User: The target is the Hpt domain-containing protein from Hyphomicrobiales, and the binder is a nanobody.
Target: MSGPTSGSIHNRFRKRCRREHDWIDELINRNEPLSSDEEAELILRVHSLAGAGGTFGYPEISERALRTEQVMRETSCTGPESREAVEALLQALEAAAEE
Starting nanobody: QVQLQESGGGLVQAGGSLRLSCTASGRTFSIYAAGWFRQAPGKDREFVAAIMWSDGSTDNAGSVKGRFTISRDNAKNTVYLQMNSLKPEDTAVYYCAALVIIDPSIELYDQYWGQGTQVTVSS

Predicted structure:
């Protein structure tokens, strides 16, 4: 292992990526509308992923999380643009979790 | 709002040392983690080192392992990067970043970046 993928901080962040991936994936794909509390929590956790990704050396997570947050705030959390952005974010989270 | 200020950059000969500092200031805040990044001309910004504020655990990029040490001073809200055995390829603008706690129950943080400090290593 090399670079940001080898230490204890990276292990903690990779575990968070797995948890966030699973939580977001389940929330977006269930057959129920999101409550306003769920929407707010989703946006805040996506915002936090953007910051953590940048700080722990995962720029693709940071970039995709920022895009996801922007689209969710400008349109809706579950509209087609947001679902496309979430899918890209989920791919980056899965890649980080599997390192 | 939190503001980050780097200092300690400059020109140094290969084999030399520099110590970078980054101080966070603002109204009441708590740091979750901090890190150093660098960007050489024409290259992407790359991770250098990170530190967890609570227990002081650290990670370093492989390219600087054994040469650079990240540390922090909780009382001063300051993170340091001790750079030893510097090489010309370490030449870059070095940026400090910090994650500040908003709501720890859902791991909600805000990220802040400094303006960067130039490190130039001559042969």
């Amino acid at each position: 292992m090399s670079g940001p993928t080898s230490g204890s901080i990276h292990n903690r962040f990779r575990k968070r990526c797995r948890r966030e991936h699973d939580w977001i994936d389940e929330l977006i794909n269930r057959n129920e509308p999101l409550s306003s509390d769920e929407e707010a929590e989703l946006i805040l956790r996506v915002h936090s992923l953007a910051g953590a990704g940048g700080t722990f050396g995962y720029p693709e997570i940071s970039e995709r999380a920022l895009r996801t947050e922007q689209v969710m705030r400008e349109t809706s959390c579950t509209g087609p643009e947001s679902r496309e952005a979430v899918e890209a974010l989920l791919q980056a989270l899965e890649a980080a979790a599997e390192e | 709002q939190v503001q980050l200020q780097e200092s300690g950059g400059g020109l140094v000969q290969a084999g030399g040392s520099l110590r970078l500092s980054c101080t966070a200031s603002g109204r009441t805040f708590s740091i979750y983690a901090a890190g150093w990044f660098r960007q050489a001309p024409g290259k992407d910004r790359e991770f250098v080192a990170a530190i967890m504020w609570s227990d002081g655990s650290t990670d370093n990029a492989g390219s600087v392992k054994g040469r650079f040490t990240i540390s922090r001073d909780n009382a001063k809200n300051t993170v340091y990067l001790q750079m030893n055995s510097l090489k010309p390829e370490d030449t870059a603008v070095y940026y400090c970043a910090a994650l500040v706690i908003i709501d720890p129950s859902i791991e909600l943080y805000d990220q802040y970046w400094g303006q960067g400090t130039q490190v130039t290593v001559s042969s």
What does the first mutant do, with Ala97 to Pro and Ile106 to Lys, both in CDR3?

Expert: Structures and rankings alike are computed from models here, and nothing has been measured. Residues are counted straight along each chain, not by an antibody scheme. In the start, Ala97 only grazes the target's Thr55, and Ile106 lies loosely near the target's Glu41 and Arg45. The double swap is expected to enhance affinity strongly, so it becomes the working design. Pro97 now rests against Thr55, while Lys106 forms a salt bridge with Glu41. Opposite charges plausibly favor the lysine, but the swaps came together, so neither earns sole credit.

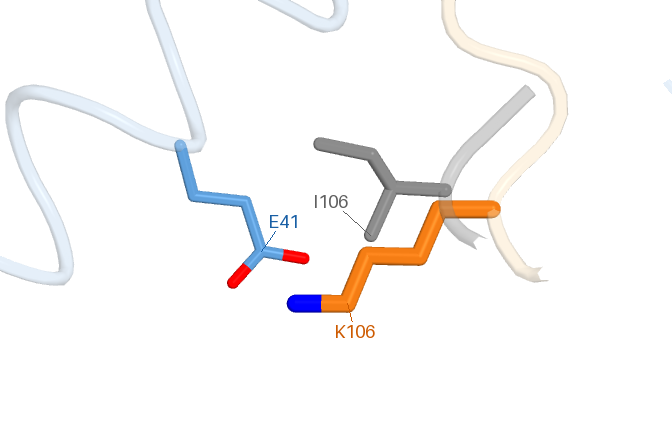
Ile106 to Lys beside the target's Glu41, with the old side chain gray, the new one orange and the target blue. In every panel, a dashed line is a polar contact in that particular model; the discussion ignores those that don't recur across predictions.

User: On that design, what about Gln111 to Leu, near the end of CDR3?

Expert: Gln111 hydrogen-bonds to the target's Thr55 and to the backbone of its Gly51, and also rests on Gly51. The mutant ranks far worse, so the working design stays put. Leu111 keeps only the Gly51 contact. Probably its nonpolar side chain gives up the polar contacts without winning new ones in exchange.

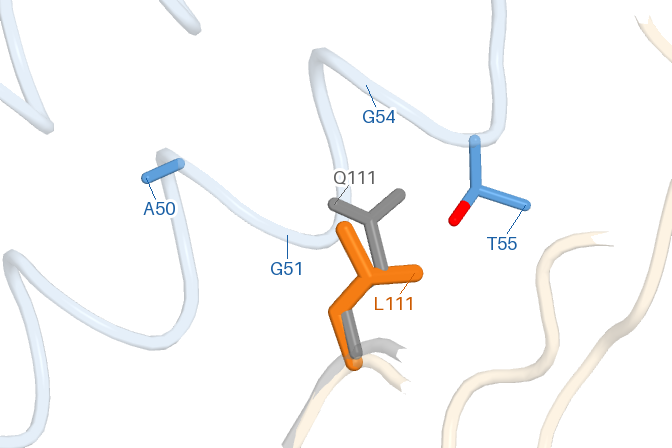
Gln111 to Leu, shown with the target's Ala50, Gly51, Gly54 and Thr55.

User: And Ala34 to Pro in CDR1?

Expert: Ala34 makes only slight contact with the target's Thr55. Even so, this swap is expected to hurt badly, and it is dropped. The model no longer places the mutant on the target with confidence. Lost contact can't explain much, as there was little to lose; proline's rigid ring may disturb the loop instead.

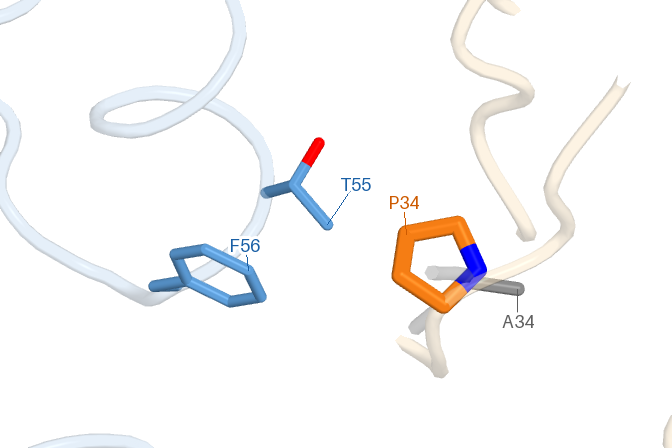
Ala34 to Pro, laid onto the earlier design's pose, near the target's Thr55 and Phe56.

User: Next, Met52 to Asp in CDR2?

Expert: Met52 sits against two greasy target residues, Ile9 and Phe56. Putting aspartate there is expected to reduce affinity sharply, so methionine stays. Again the model finds no trustworthy placement. The likely reason is that a charged side chain is a poor partner for a nonpolar patch.

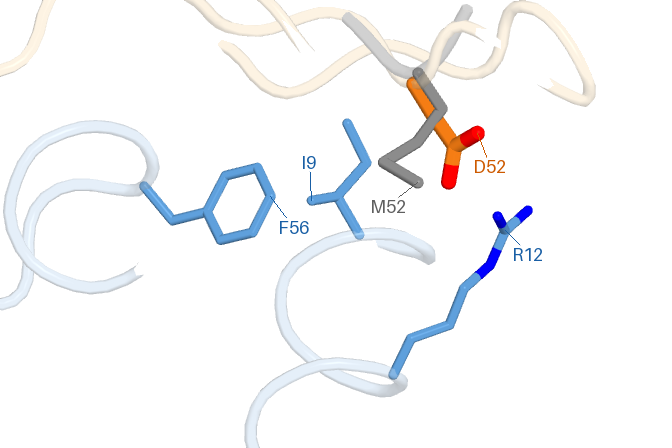
Met52 to Asp, laid onto the earlier design's pose, with the target's Ile9, Arg12 and Phe56.

User: What if Asp110 in CDR3 becomes Glu, keeping the charge but adding length?

Expert: Asp110 hydrogen-bonds to the target's His47. The longer acid ranks worse, and the working design is unchanged. Glu110 keeps that hydrogen bond and even rests against His47, so the local contacts don't explain the drop. Elsewhere, the binder's Ala50 loses its contact with the target's Phe56, which may be part of the cost.

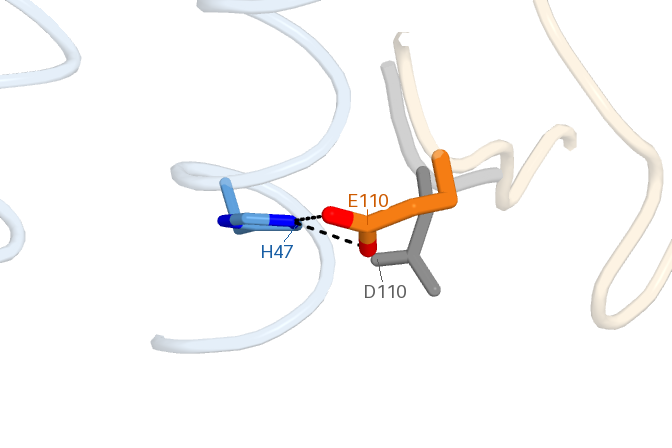
Asp110 to Glu beside the target's His47.

User: Ser57 to Trp, in CDR2?

Expert: Ser57 hydrogen-bonds to the target's Arg12. With tryptophan, the mutant ranks far worse and is set aside. Trp57 loses that bond and lies against the target's Ser8 instead. The large ring system is probably too bulky for this spot.

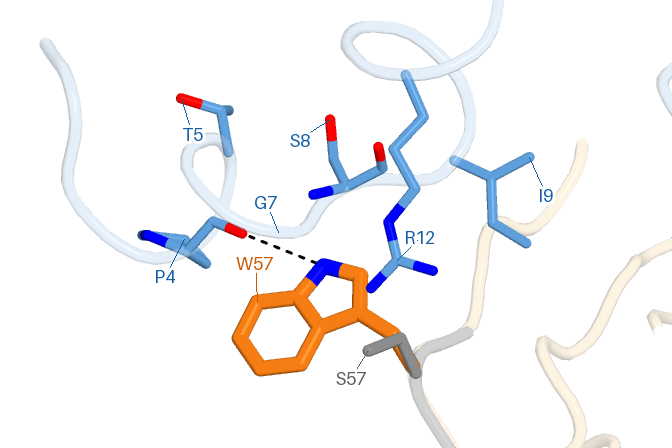
Ser57 to Trp among the target's Pro4, Thr5, Gly7, Ser8, Ile9 and Arg12.

User: Now a small change, Ala50 to Val, also in CDR2?

Expert: Ala50 touches the target's Phe56. Valine is expected to hurt, so alanine is kept. That comes despite a gain on paper: Val50 reaches both Phe56 and the target's Ile9. The contacts don't account for the result, though the extra bulk may fit poorly.

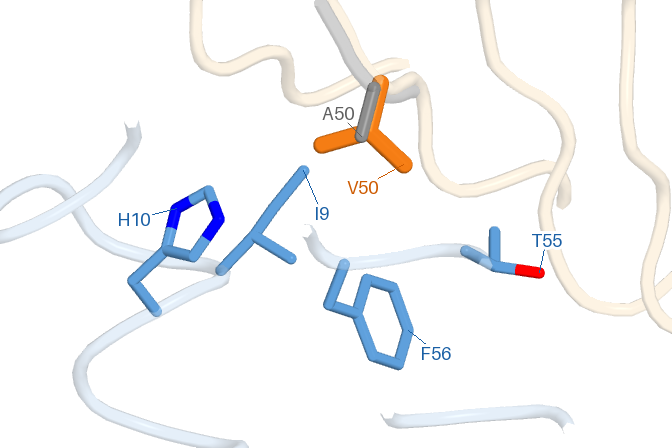
Ala50 to Val near the target's Ile9, His10, Thr55 and Phe56.

User: Pro97 arrived with the first mutant. What if it becomes Gly?

Expert: Pro97 rests against the target's Thr55. Glycine there is expected to reduce affinity by a wide margin, and the working design keeps its proline. Gly97 has no lasting contact with the target, as might be expected of a residue with no side chain to offer. Ala50's contact with Phe56 disappears too.

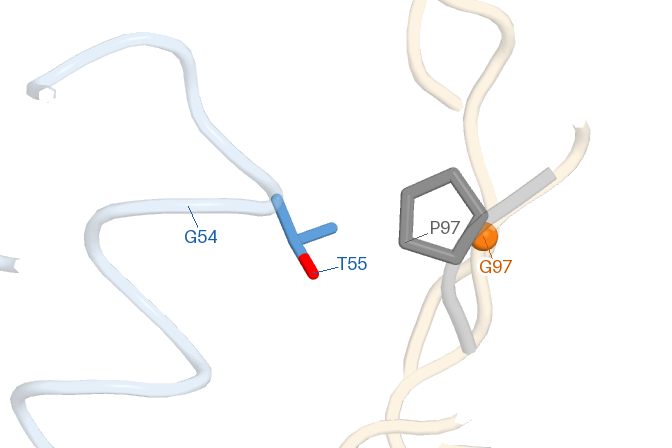
Pro97 to Gly beside the target's Gly54 and Thr55.

User: Tyr109 to His, in the middle of the CDR3 contact zone?

Expert: Tyr109 hydrogen-bonds to the target's Arg16, makes a backbone hydrogen bond to its Ser48, and lies against Ser48 and Ala52. The histidine mutant ranks far better and becomes the working design. Yet His109 repeats every one of those contacts, so they don't explain the size of the gain. A smaller, more polar ring may simply suit these surroundings better.

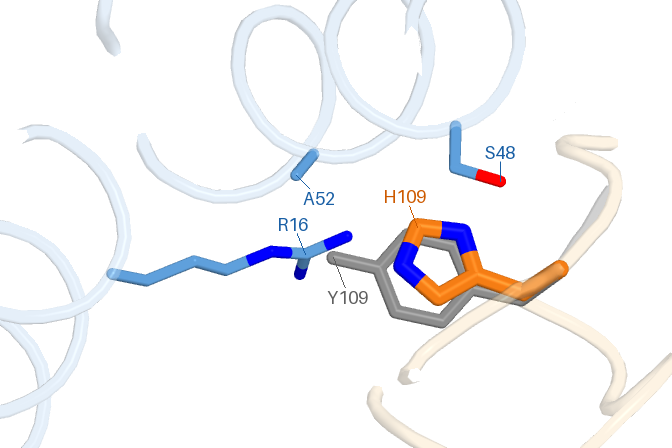
Tyr109 to His with the target's Arg16, Ser48 and Ala52.

User: With His109 in place, what about Ala50 to Val again, now paired with Glu107 to Arg in CDR3?

Expert: Ala50 still touches the target's Phe56. Glu107 forms salt bridges with the target's Arg16 and Arg19, and its backbone hydrogen-bonds to Arg16. The pair ranks worse, and neither swap is carried forward. Val50 again reaches Ile9 and Phe56, while Arg107 hardly meets Arg16. Placing positive charge near two arginines is a likely cost, but valine also ranked worse alone in the earlier design, so the blame can't be divided.

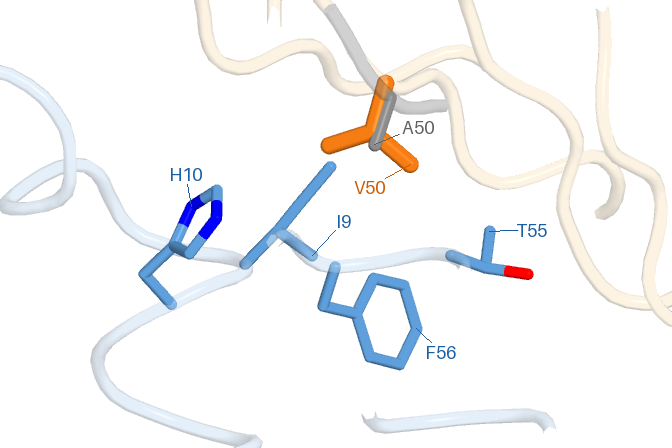
Ala50 to Val, from the paired mutant, near the target's Ile9, His10, Thr55 and Phe56.

User: Leu99 to Asp, in CDR3?

Expert: Leu99 lies against the target's Gly51, Ala52, Thr55 and Phe56. Aspartate is expected to hurt severely, so leucine remains. The model can't settle the mutant on the target with any confidence. A charge probably fares badly in a largely nonpolar setting.

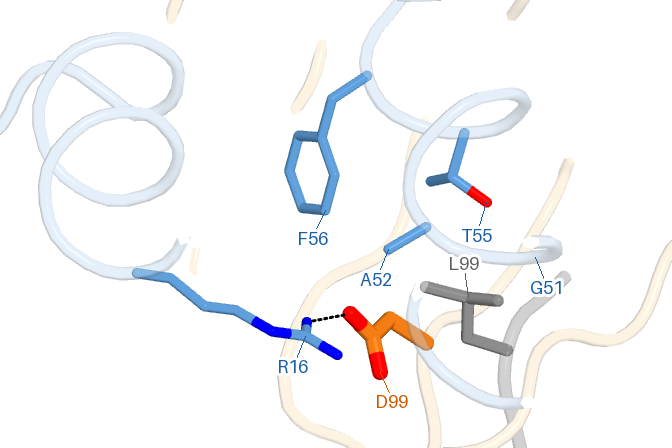
Leu99 to Asp among the target's Arg16, Gly51, Ala52, Thr55 and Phe56.

User: Back to position 111: Gln111 to Tyr?

Expert: Gln111 still has its hydrogen bonds to Thr55 and the Gly51 backbone. Tyrosine is expected to enhance affinity, and the working design now carries it. The hydrogen bonds go, and so do contacts from the binder's Phe37 to the target's Gly54 and Thr55. In return, Tyr111 spreads over the target's His47, Ala50 and Gly51. The broad aromatic surface probably repays the loss, as leucine did not.

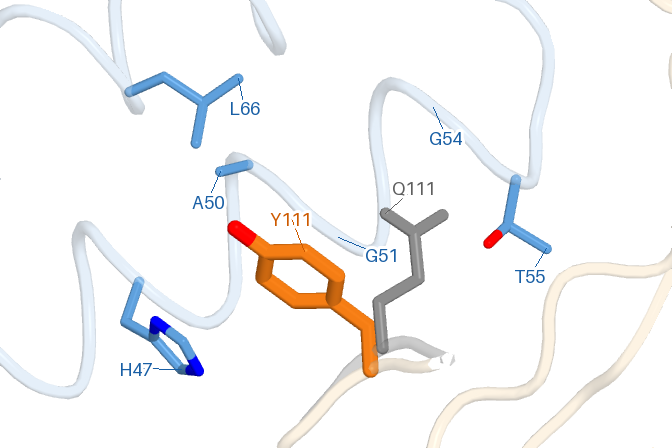
Gln111 to Tyr with the target's His47, Ala50, Gly51, Gly54, Thr55 and Leu66.

User: Then a double mutant in CDR3, Pro97 to Glu with Ile102 to Pro?

Expert: Pro97 rests on the target's Thr55, and Ile102 just brushes its Leu44. Together the swaps rank far worse, and both are left out. Glu97 hydrogen-bonds to Thr55, but Pro102 has no stable target contact. Contacts also vanish elsewhere, including those from the binder's Phe47 and Ala50 to Phe56. Which swap does the damage can't be told from this pair.

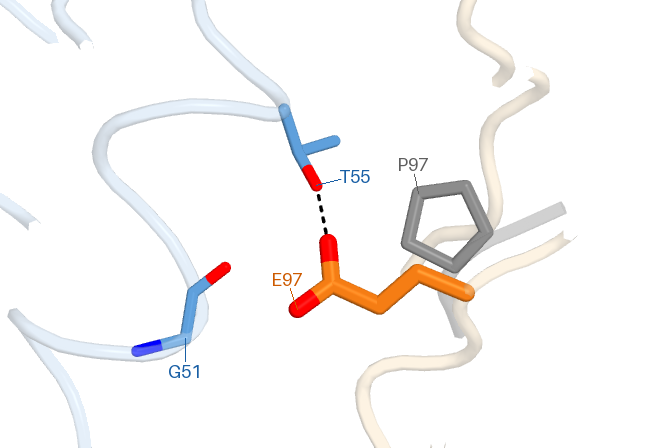
Pro97 to Glu, from the double mutant, near the target's Gly51 and Thr55.

User: Does the new Tyr111 need its ring? Try Tyr111 to Leu.

Expert: Tyr111 covers the target's His47, Ala50 and Gly51. Leucine ranks worse, so tyrosine stays. Leu111 touches only Gly51, although Phe37 regains Gly54 and Thr55. The likely loss is the ring's wider contact surface.

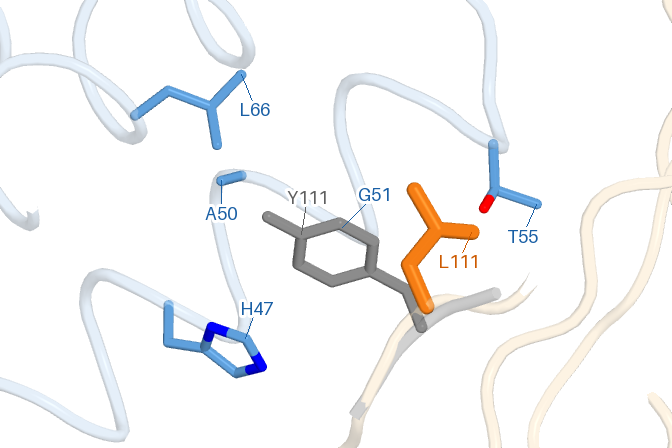
Tyr111 to Leu with the target's His47, Ala50, Gly51, Thr55 and Leu66.

User: Thr58 to Ile, in CDR2?

Expert: Thr58 has only a faint contact with the target's Ile9. The swap is expected to leave affinity about where it was, and the working design keeps threonine. Ile58 meets Ile9 just as faintly, so there is little here for a greasier side chain to change.

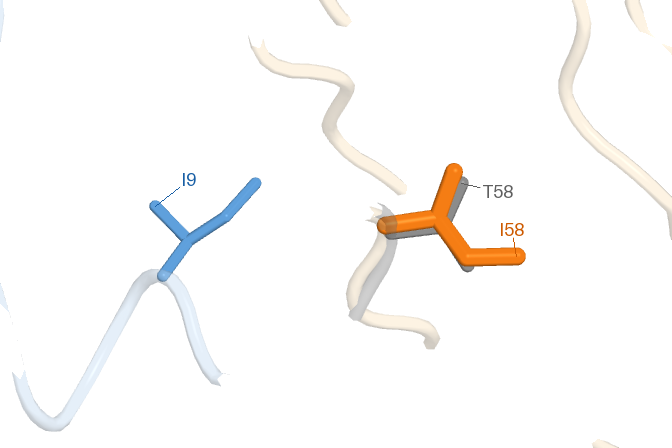
Thr58 to Ile near the target's Ile9.

User: Ser57 to Asn, a gentler change than tryptophan?

Expert: Ser57 hydrogen-bonds to the target's Arg12. Asparagine ranks about level, and serine is retained. Asn57 drops that bond and only skims the target's Ser8 and Ile9. The bond therefore seems to matter little, which fits bulk as tryptophan's problem.

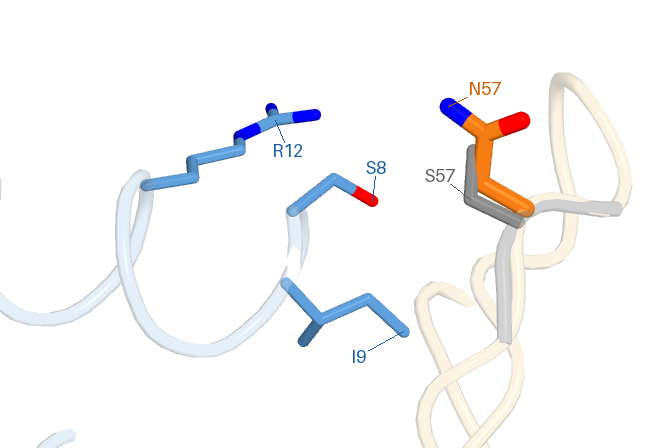
Ser57 to Asn with the target's Ser8, Ile9 and Arg12.

User: And Pro97 to Ser?

Expert: Pro97 still rests against the target's Thr55. Serine is expected to make no real difference, so the working design stands. Ser97 hydrogen-bonds to Thr55, and that polar contact plausibly makes up for the one proline loses.

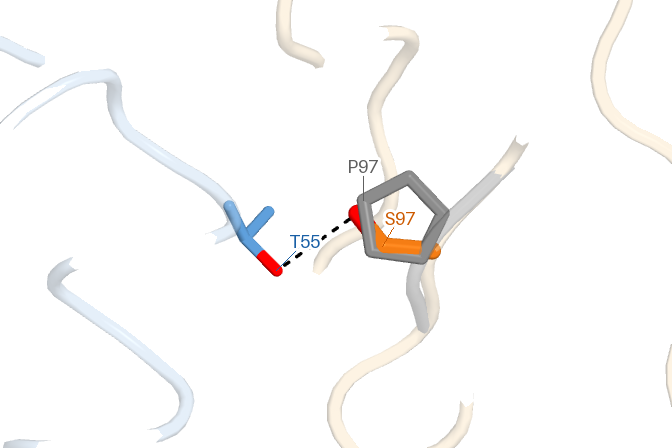
Pro97 to Ser beside the target's Thr55.

User: Which design is best overall, then?

Expert: It is the one carrying Ala97 to Pro, Ile106 to Lys, Tyr109 to His and Gln111 to Tyr. It ranks far better than the start, and its modelled interface is confident.
Final nanobody: QVQLQESGGGLVQAGGSLRLSCTASGRTFSIYAAGWFRQAPGKDREFVAAIMWSDGSTDNAGSVKGRFTISRDNAKNTVYLQMNSLKPEDTAVYYCPALVIIDPSKELHDYYWGQGTQVTVSS

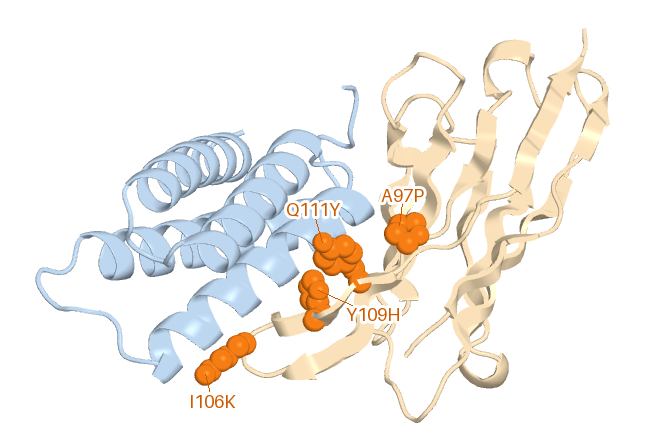
The whole final complex, with the target pale blue, the binder pale orange and the side chains that differ from the start as orange spheres.

User: What does this target want from a binder?

Expert: The predictions favor nonpolar side chains facing the target's Ile9 and Phe56 and the surface around Gly51. Keep Met52 and Leu99 uncharged, and keep position 50 as small as alanine. At position 111, favor tyrosine: leucine ranks worse than either tyrosine or glutamine.

Around that core, charge should be matched. Asp55 and Glu107 pair with target arginines, and Lys106 pairs with Glu41. The support for Lys106, and the case against arginine at 107, both come from paired swaps, and Asp55 was never varied, so hold these lightly. Asp110 is preferred over glutamate beside His47, and His109 over tyrosine near Arg16 and Ser48, though the contacts explain neither preference well.

Position 97 accepts proline or serine, both of which touch Thr55, but not glycine. Position 57 tolerates serine or asparagine, not bulky tryptophan. Position 58 has shown little effect. Avoid proline at position 34, even though that residue scarcely meets the target.